A binder for this site on a Nocardiaceae nitroreductase family deazaflavin-dependent oxidoreductase faces two kinds of chemistry. An exposed helix mixes greasy side chains with positively charged ones, while the neighbouring loops present backbone groups that would otherwise hydrogen-bond to water. Covering such a surface means burying carbon without stranding polar atoms.

Target sequence: MHPISKAALMFRNRAAVALYRRSNGRLGGRSVGLPVLLLTVPGRKTGLSRTTPVIYLEHGSSYVVVGSAFGAKTDPDWVKNLVVAKSAVIRVGDREWEVSARIAVDEERDRLWHEVVMPALPVIAKHEEKSGRMFALGVLVRL

Starting minibinder, 63 residues: MTKEEKYEELSEAFDSFQAQIILYGLGPEVLEEIRDEFEEFLENDDYDDDDEFDEYADQGYII

A model of the two together, with the target as the first chain:
Amino acid sequence: MHPISKAALMFRNRAAVALYRRSNGRLGGRSVGLPVLLLTVPGRKTGLSRTTPVIYLEHGSSYVVVGSAFGAKTDPDWVKNLVVAKSAVIRVGDREWEVSARIAVDEERDRLWHEVVMPALPVIAKHEEKSGRMFALGVLVRL
Amino acid sequence: MTKEEKYEELSEAFDSFQAQIILYGLGPEVLEEIRDEFEEFLENDDYDDDDEFDEYADQGYII
Repeated sequence: MHPISKAALMFRNRAAVALYRRSNGRLGGRSVGLPVLLLTVPGRKTGLSRTTPVIYLEHGSSYVVVGSAFGAKTDPDWVKNLVVAKSAVIRVGDREWEVSARIAVDEERDRLWHEVVMPALPVIAKHEEKSGRMFALGVLVRL
Repeated sequence: MTKEEKYEELSEAFDSFQAQIILYGLGPEVLEEIRDEFEEFLENDDYDDDDEFDEYADQGYII
């Protein structure tokens, strides 16, 4: 399989987001058996709003998102953007909210990883091993 | 990359989304929106996106 160009990947992302919005999540609202939200964050370099479909897990009143990038060696760009912005807009199906955003650290990160993330997506531990980094866990709370 | 290669990759992606639009009955307005995006990327050779685009995560589960 040939590598896909950046133009094609960017188009695929924009089209996926459009279909999610127009179908209220009937298209693109689940991935690998887990729910998906649209995460909108300003780009840390450009300031332009960037929307990315992201798998999420609910924990209490929070949405937990994982910066796995399929085991890539660096954090995904949306994680880096989120760290700078400390807030985002999320869309879940047909509803949108502003959220505060923070990265779980230390004991909280370990608890979320073992109690929330790994039970819901067991393969994620192999992806983390392959990546050579600890995956960032974003905690999103409705404002 | 050449203009022909860009067109082929974008067309393959467009055809995939068109099929989904038809299958899920989303209607011609959604197809027009996707076509407008397709044409924008076909004409634009500026890919200034290095703070937002993840290499293998555009399908919504790895990001």

All structures and binding outcomes here are computed, and none is measured experimentally.

The binder starts with two helices against the target's helix and a long acidic tail across the adjacent surface. Each variant is compared with the template, the best design so far. Substituted residues always belong to the binder, and the residues they touch belong to the target.

What happens with proline in place of Glu55, a tail residue that only grazes Leu9?

Result: Predicted binding is stronger, and Pro55 enters the template. Its ring rests against Lys6, Leu9 and Met10, while binder Asp50 gains a salt bridge to target Arg50. Proline probably helps by supplying nonpolar surface and stiffening the tail.

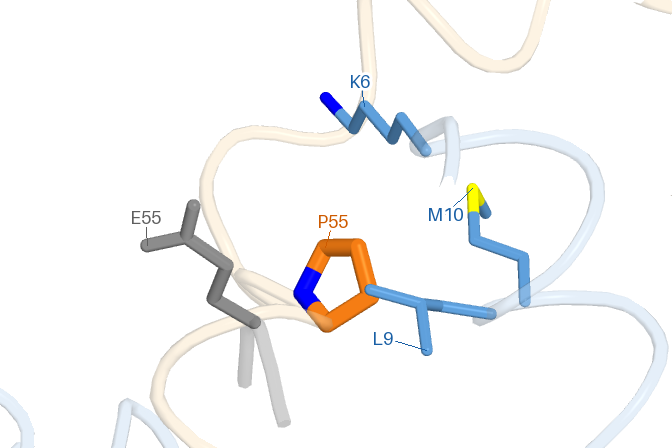
Proline (orange) in place of Glu55 (gray), with target Lys6, Leu9 and Met10 (blue). In every panel, a dashed line is a polar contact in that particular model; the text goes by what most predictions agree on, which may be fewer bonds.

Gly60 sits at the fringe of Ile55 and Ser68. What does asparagine in its place do?

Result: Predicted binding is about the same, so the template stays. Asn60 reaches Phe70, but binder Asp50 loses its salt bridge, and the two effects may cancel.

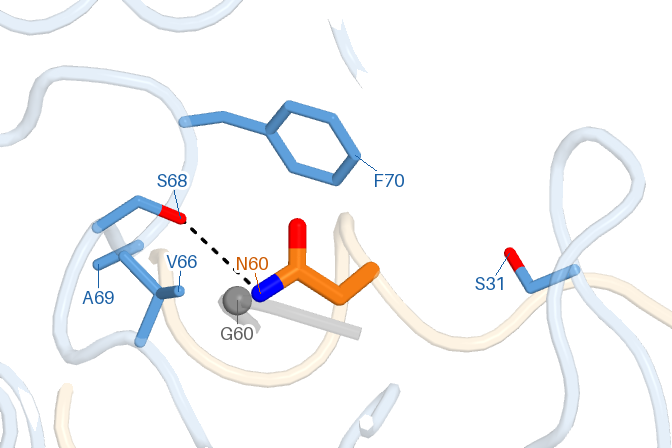
Asparagine in place of Gly60, near target Ser68, Ala69 and Phe70.

How about asparagine in place of Ala57, which skims the loop around Thr74, together with glutamate in place of Ile62, which leans on Phe70?

Result: There is little change in predicted binding, and neither is kept. Asn57 hydrogen-bonds to Thr74, and Glu62 still meets Phe70. A new hydrogen bond may only repay the cost of displacing water.

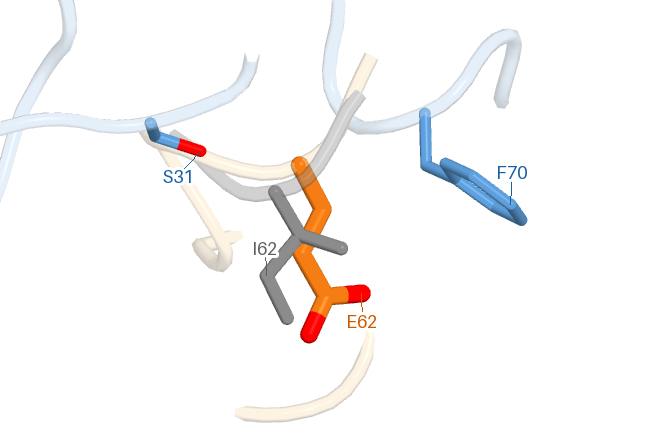
Glutamate in place of Ile62, near target Ser31 and Phe70.

Asp54 hydrogen-bonds through its backbone to Asp77. What follows from tyrosine in its place?

Result: Predicted binding is weaker, so Asp54 stays. Tyr54 hardly reaches Leu9 or Asp77, the binder shifts, and its Phe53 also loses a backbone bond to Asp77. The bulky ring may disturb the path of the main chain.

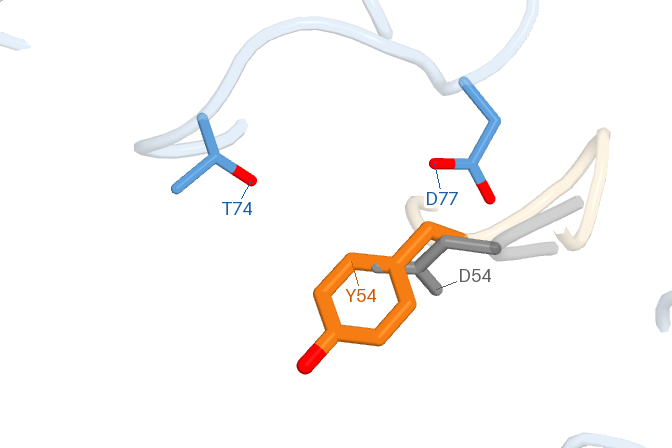
Tyrosine in place of Asp54, near target Thr74 and Asp77.

Binder Leu26 touches Ser23 and Leu27, while Asp58 meets Pro76 and bonds to the backbone of Asp77 and Trp78, close to Asp77's like charge. What of glutamine in place of Leu26 and methionine in place of Asp58?

Result: Much weaker predicted binding rules the pair out. The binder cannot be placed reliably, so new contacts are unknown. Losing either leucine's packing or aspartate's hydrogen bonds could be responsible.

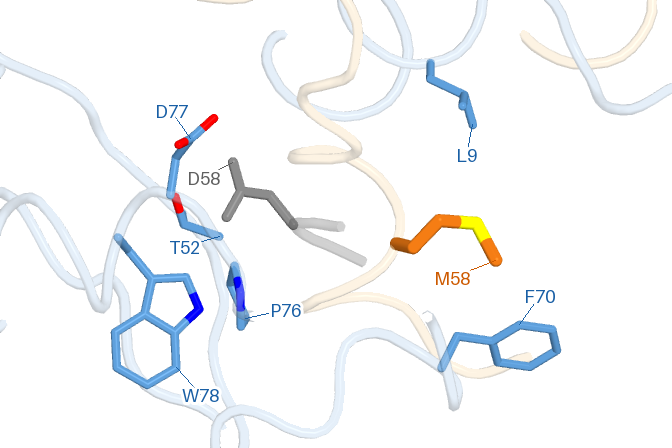
Methionine in place of Asp58, overlaid on the earlier pose near target Pro76, Asp77 and Trp78.

Glu9 touches Ile4 and hydrogen-bonds to both backbone and side chain of Ser5; Tyr61 lies against Pro53 and Val54. How do asparagine in place of Glu9 and phenylalanine in place of Tyr61 fare?

Result: The variant is predicted to bind more weakly and is dropped. Asn9 retains only the bond to Ser5's backbone, and Phe61 merely brushes Ser31. Either loss might explain it.

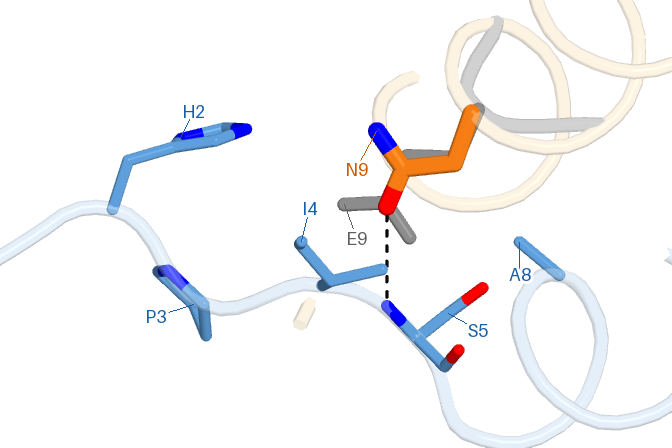
Asparagine in place of Glu9, near target Ile4 and Ser5.

Ala13 nestles against Phe11 and Arg12, and Glu33 forms a salt bridge with Arg22. What comes of asparagine in place of Ala13 with aspartate in place of Glu33?

Result: Predicted binding is far weaker, with no dependable arrangement of the complex, and the template stands. Asparagine may crowd a tight spot, and aspartate shortens the acid's reach, but this variant cannot separate the two.

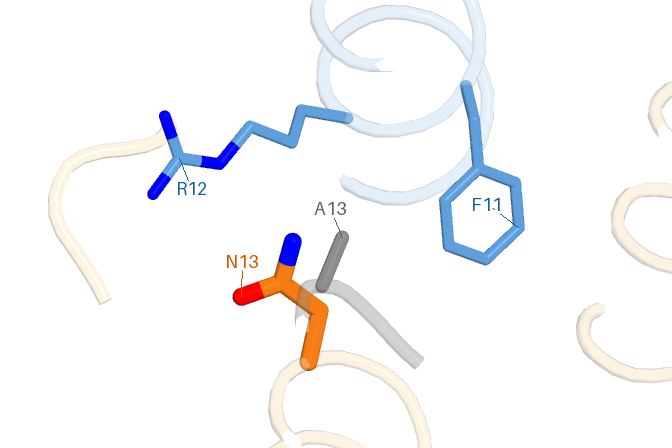
Asparagine in place of Ala13, near target Phe11 and Arg12.

Ile34 contacts Phe11, Ala15 and Leu19, while Tyr47 covers Lys6, Ala7 and Met10. What if we put phenylalanine in place of Ile34 and arginine in place of Tyr47?

Result: Predicted binding weakens, and both are discarded. Phe34 misses Leu19, Arg47 finds no lasting partner, and the binder shifts, pulling its Ala13 and Phe14 off target Phe11. The ring may be too large, or arginine unwelcome near the target's positive Lys6.

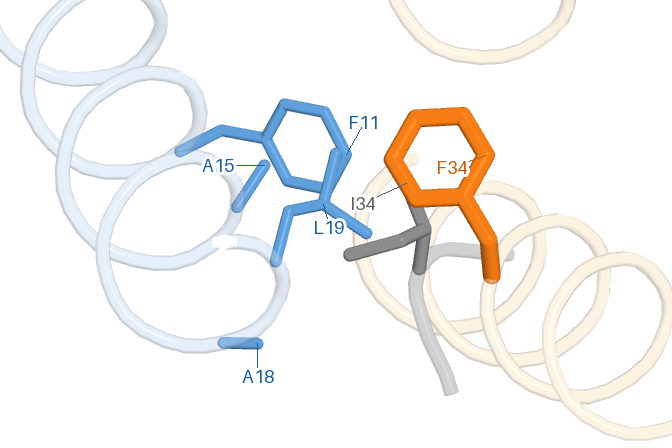
Phenylalanine in place of Ile34, near target Phe11, Ala15 and Leu19.

Phe17 spans Phe11, Arg12, Ala15, Ala16 and Leu19, and Asp50 pairs with Arg50. What is the effect of leucine in place of Phe17 plus tyrosine in place of Asp50?

Result: Binding is predicted to be much weaker, and neither is retained. No trustworthy pose emerges. Shrinking a central side chain and removing a charge pair are both plausible causes.

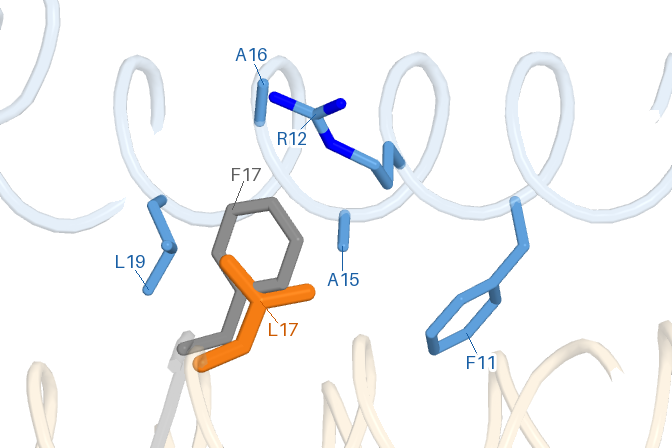
Leucine in place of Phe17, near target Phe11, Arg12, Ala15 and Leu19.

What about isoleucine in place of Glu9, the residue that touches Ile4 and hydrogen-bonds to Ser5?

Result: This substitution alone makes predicted binding far weaker and leaves the binder's position uncertain. Glu9 stays. Isoleucine's side chain cannot hydrogen-bond, whereas asparagine kept part of the link, so a polar grip on Ser5 appears important.

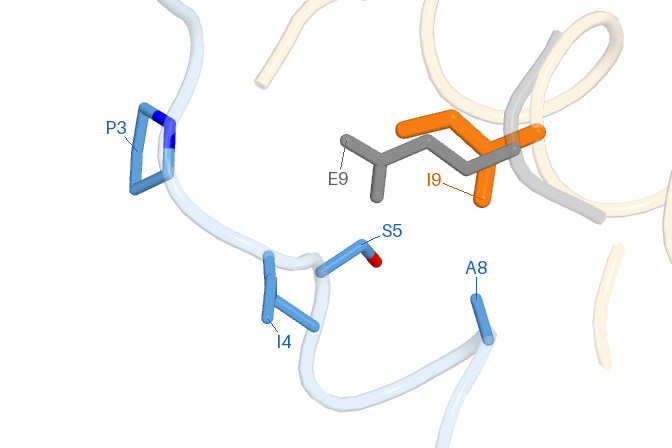
Isoleucine in place of Glu9, near target Ile4 and Ser5.

Glu33 pairs with Arg22. How does aspartate in its place behave on its own?

Result: Predicted binding is weaker, so glutamate remains. Asp33 still bridges to Arg22, and the tail both gains and loses contacts, leaving no clear explanation. The milder setback suggests that Asn13 contributed to the earlier, larger one.

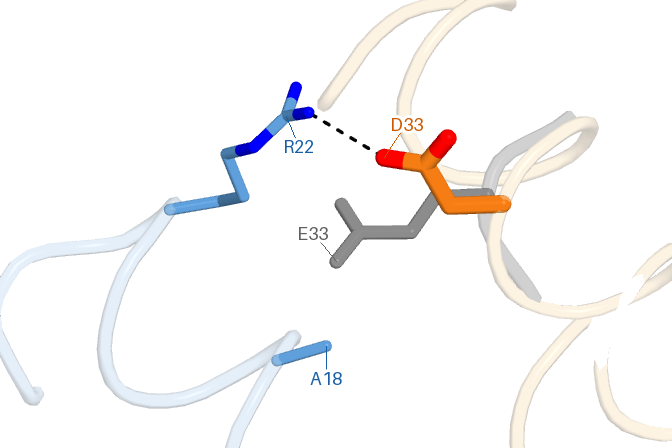
Aspartate in place of Glu33, near target Ala18 and Arg22.

Tyr56 lies against Ile4, Lys6 and Leu9, hydrogen-bonding to the backbone of Ile4 and Lys6. What does aspartate in its place bring?

Result: Weaker predicted binding keeps Tyr56 in the template. Asp56 only skims Asp77, and the binder moves, losing the salt bridges from its Asp50 and Glu52 to Arg50. A short acid probably cannot replace the ring's reach and surface.

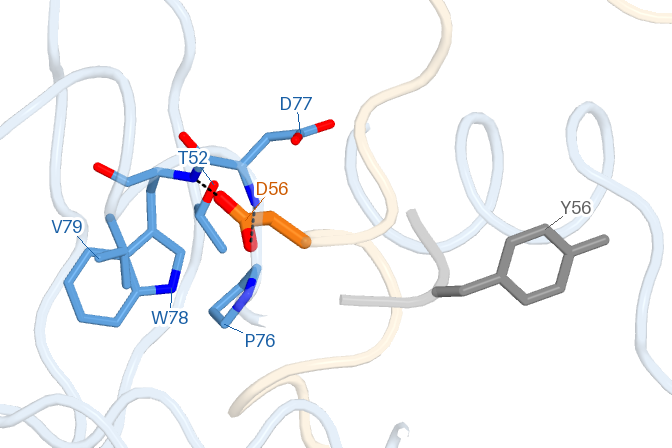
Aspartate in place of Tyr56, with the old binder overlaid on the new pose near target Asp77 and Trp78.

Val30 touches Arg22, while Glu37 lies against Phe11 and forms a salt bridge with Arg14. What happens with threonine in place of Val30 and leucine in place of Glu37?

Result: Predicted binding is stronger, and both join the template. Thr30 still meets Arg22, and Leu37 fits against Phe11, Arg14 and Ala15. Added nonpolar packing may outweigh the salt bridges lost at binder positions 37 and 50, though neither substitution is tested alone.

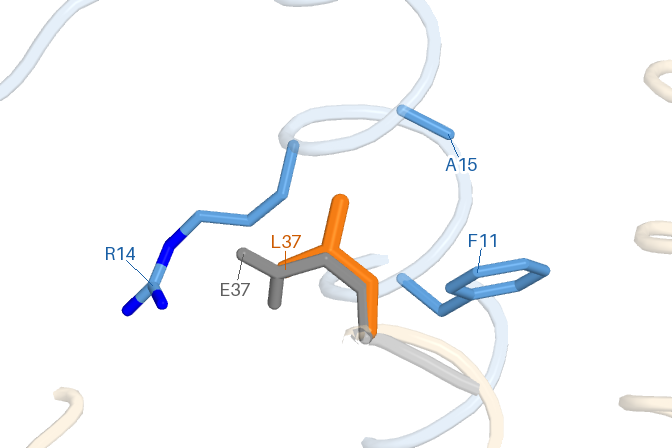
Leucine in place of Glu37, near target Phe11, Arg14 and Ala15.

Gln59 makes only glancing contact with Ile4 and Leu9. How does histidine in its place compare?

Result: Predicted binding holds roughly level, and Gln59 stays. His59 settles against Arg12, a contact that apparently adds little.

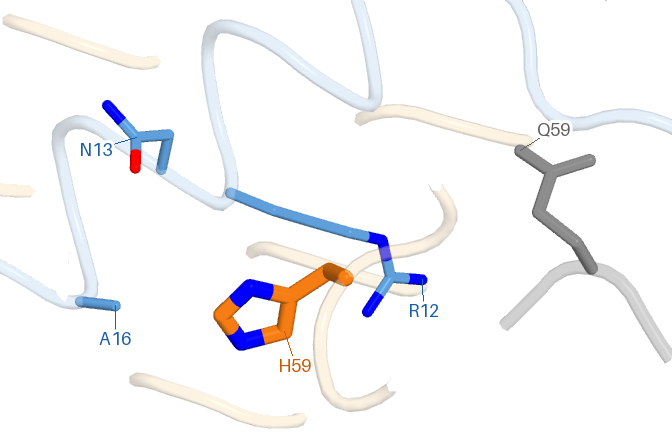
Histidine in place of Gln59, with the old binder overlaid on the new pose near target Arg12 and Asn13.

Ile62 now just brushes His127. What does leucine in its place change?

Result: Predicted binding is essentially unchanged, as is the template. Leu62 has no consistent partner, although binder Asp51 gains a salt bridge to Arg50. Side-chain shape seems to matter little here.

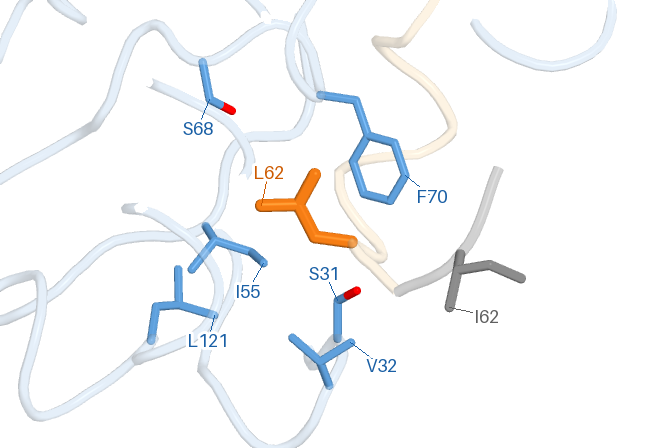
Leucine in place of Ile62, with the old binder overlaid on the new pose near target Ile55 and Phe70.

Glu29 lies at the edge of Arg22, and Ile63 rests on Phe70. What follows from isoleucine in place of Glu29 and phenylalanine in place of Ile63?

Result: Predicted binding becomes far weaker, and the pair is set aside. Without a reliable pose the cause is uncertain; losing an acid near Arg22 or crowding the tail's tip might contribute.

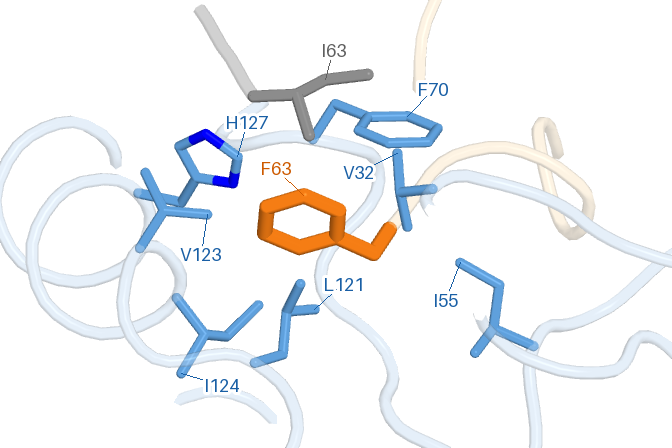
Phenylalanine in place of Ile63, overlaid on the earlier pose near target Val32, Ile55 and Phe70.

Phe38 contacts Phe11, and Glu52 forms a salt bridge with Arg50. How do tyrosine in place of Phe38 and aspartate in place of Glu52 fare?

Result: The pair gives stronger predicted binding and is carried forward. Tyr38 stays on Phe11. Asp52 keeps the salt bridge and tucks beside Gly43, hydrogen-bonding to the backbone of Arg44, Lys45 and Thr46, to Thr46's side chain and, through its own backbone, to Asn81. Backbone NH groups can cradle a carboxylate, making this a plausible source of the gain, although Tyr38 may share the credit.

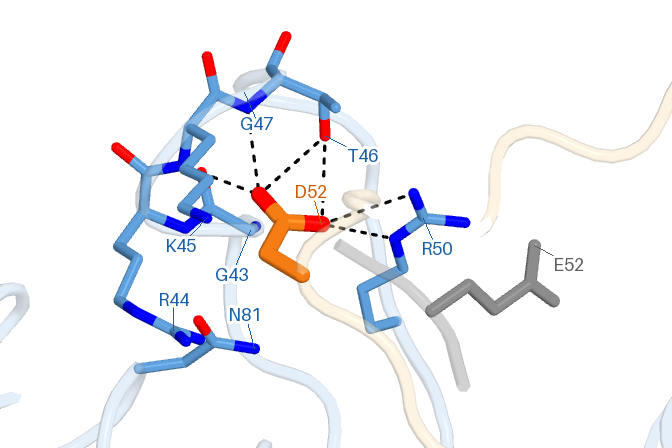
Aspartate in place of Glu52, with the old binder overlaid on the new pose near target Arg44, Lys45, Thr46 and Arg50.

With Phe17 spanning the target's helix from Phe11 to Leu19, and Asp52 holding the Arg44 to Thr46 loop, what comes of leucine in place of Phe17 and glutamate in place of Asp52?

Result: Predicted binding is weaker, and neither is adopted. Leu17 reaches only Phe11 and Ala15. Glu52 keeps Arg50 and makes a backbone bond to Asp77 but leaves the loop. Either loss could matter, since similar chemistry does not guarantee a similar fit.

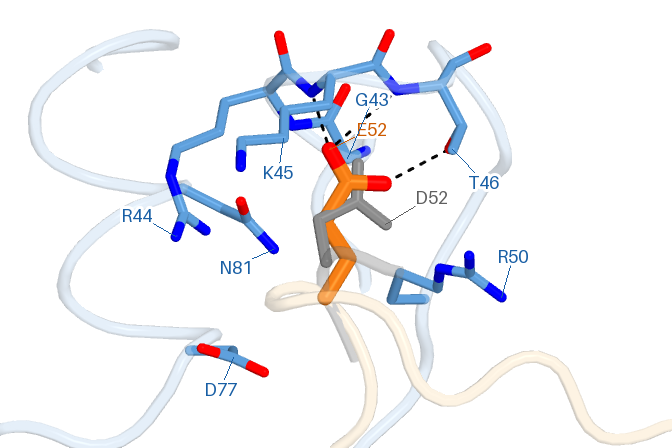
Glutamate in place of Asp52, near target Thr46, Arg50 and Asp77.

In this template Ile62 scarcely meets Phe70. What does glutamate in its place do alone?

Result: Predicted binding is much the same, and Ile62 remains. Glu62 makes no persistent contact, consistent with the tolerance already seen at this position.

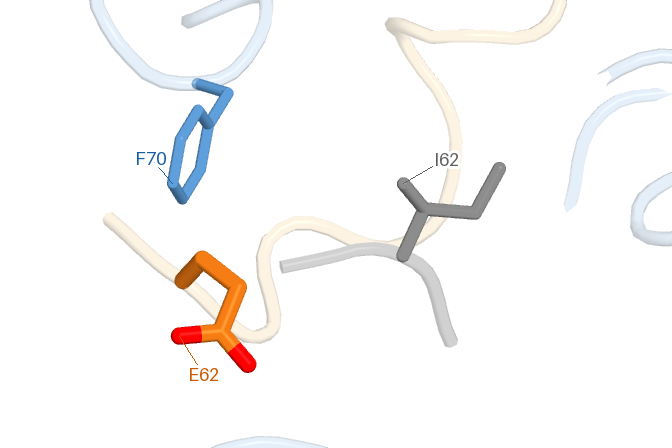
Glutamate in place of Ile62, with the old binder overlaid on the new pose near target Phe70.

The best design carries Thr30, Leu37, Tyr38, Asp52 and Pro55. Its interface is modelled with confidence, and its predicted binding is far stronger than that of the starting design.

Final sequence: MTKEEKYEELSEAFDSFQAQIILYGLGPETLEEIRDLYEEFLENDDYDDDDDFDPYADQGYII

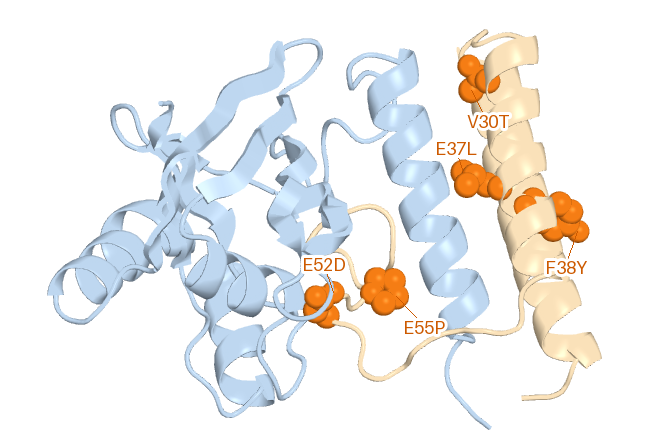
The final complex, with the target pale blue, the binder pale orange and side chains that differ from the start as orange spheres.

The predictions favor a closely fitted, largely nonpolar face around target Phe11, Ala15 and Leu19. The binder builds it from small Ala13, broad aromatic Phe17, aliphatic Ile34 and Leu37, and rings at 14, 38 and 41. At its edges they favor long acids: Glu9 for target Ser5 and Glu33 for target Arg22.

In the binder's tail, they favor a short acid at 52 for the target's Arg44 to Thr46 loop and Arg50, and proline at 55 against target Leu9 and Met10. Binder Asp54 and Tyr56 are worth retaining, as probably is Asp58, while positions 59, 60 and 62 tolerate the substitutions tried.

They argue against a nonpolar side chain at binder position 9, a shorter acid at 33, a bulky ring at 54 and a small acid at 56. Enlarging Ala13 or Ile34 and shrinking Phe17 also look risky, though that evidence comes only from paired substitutions.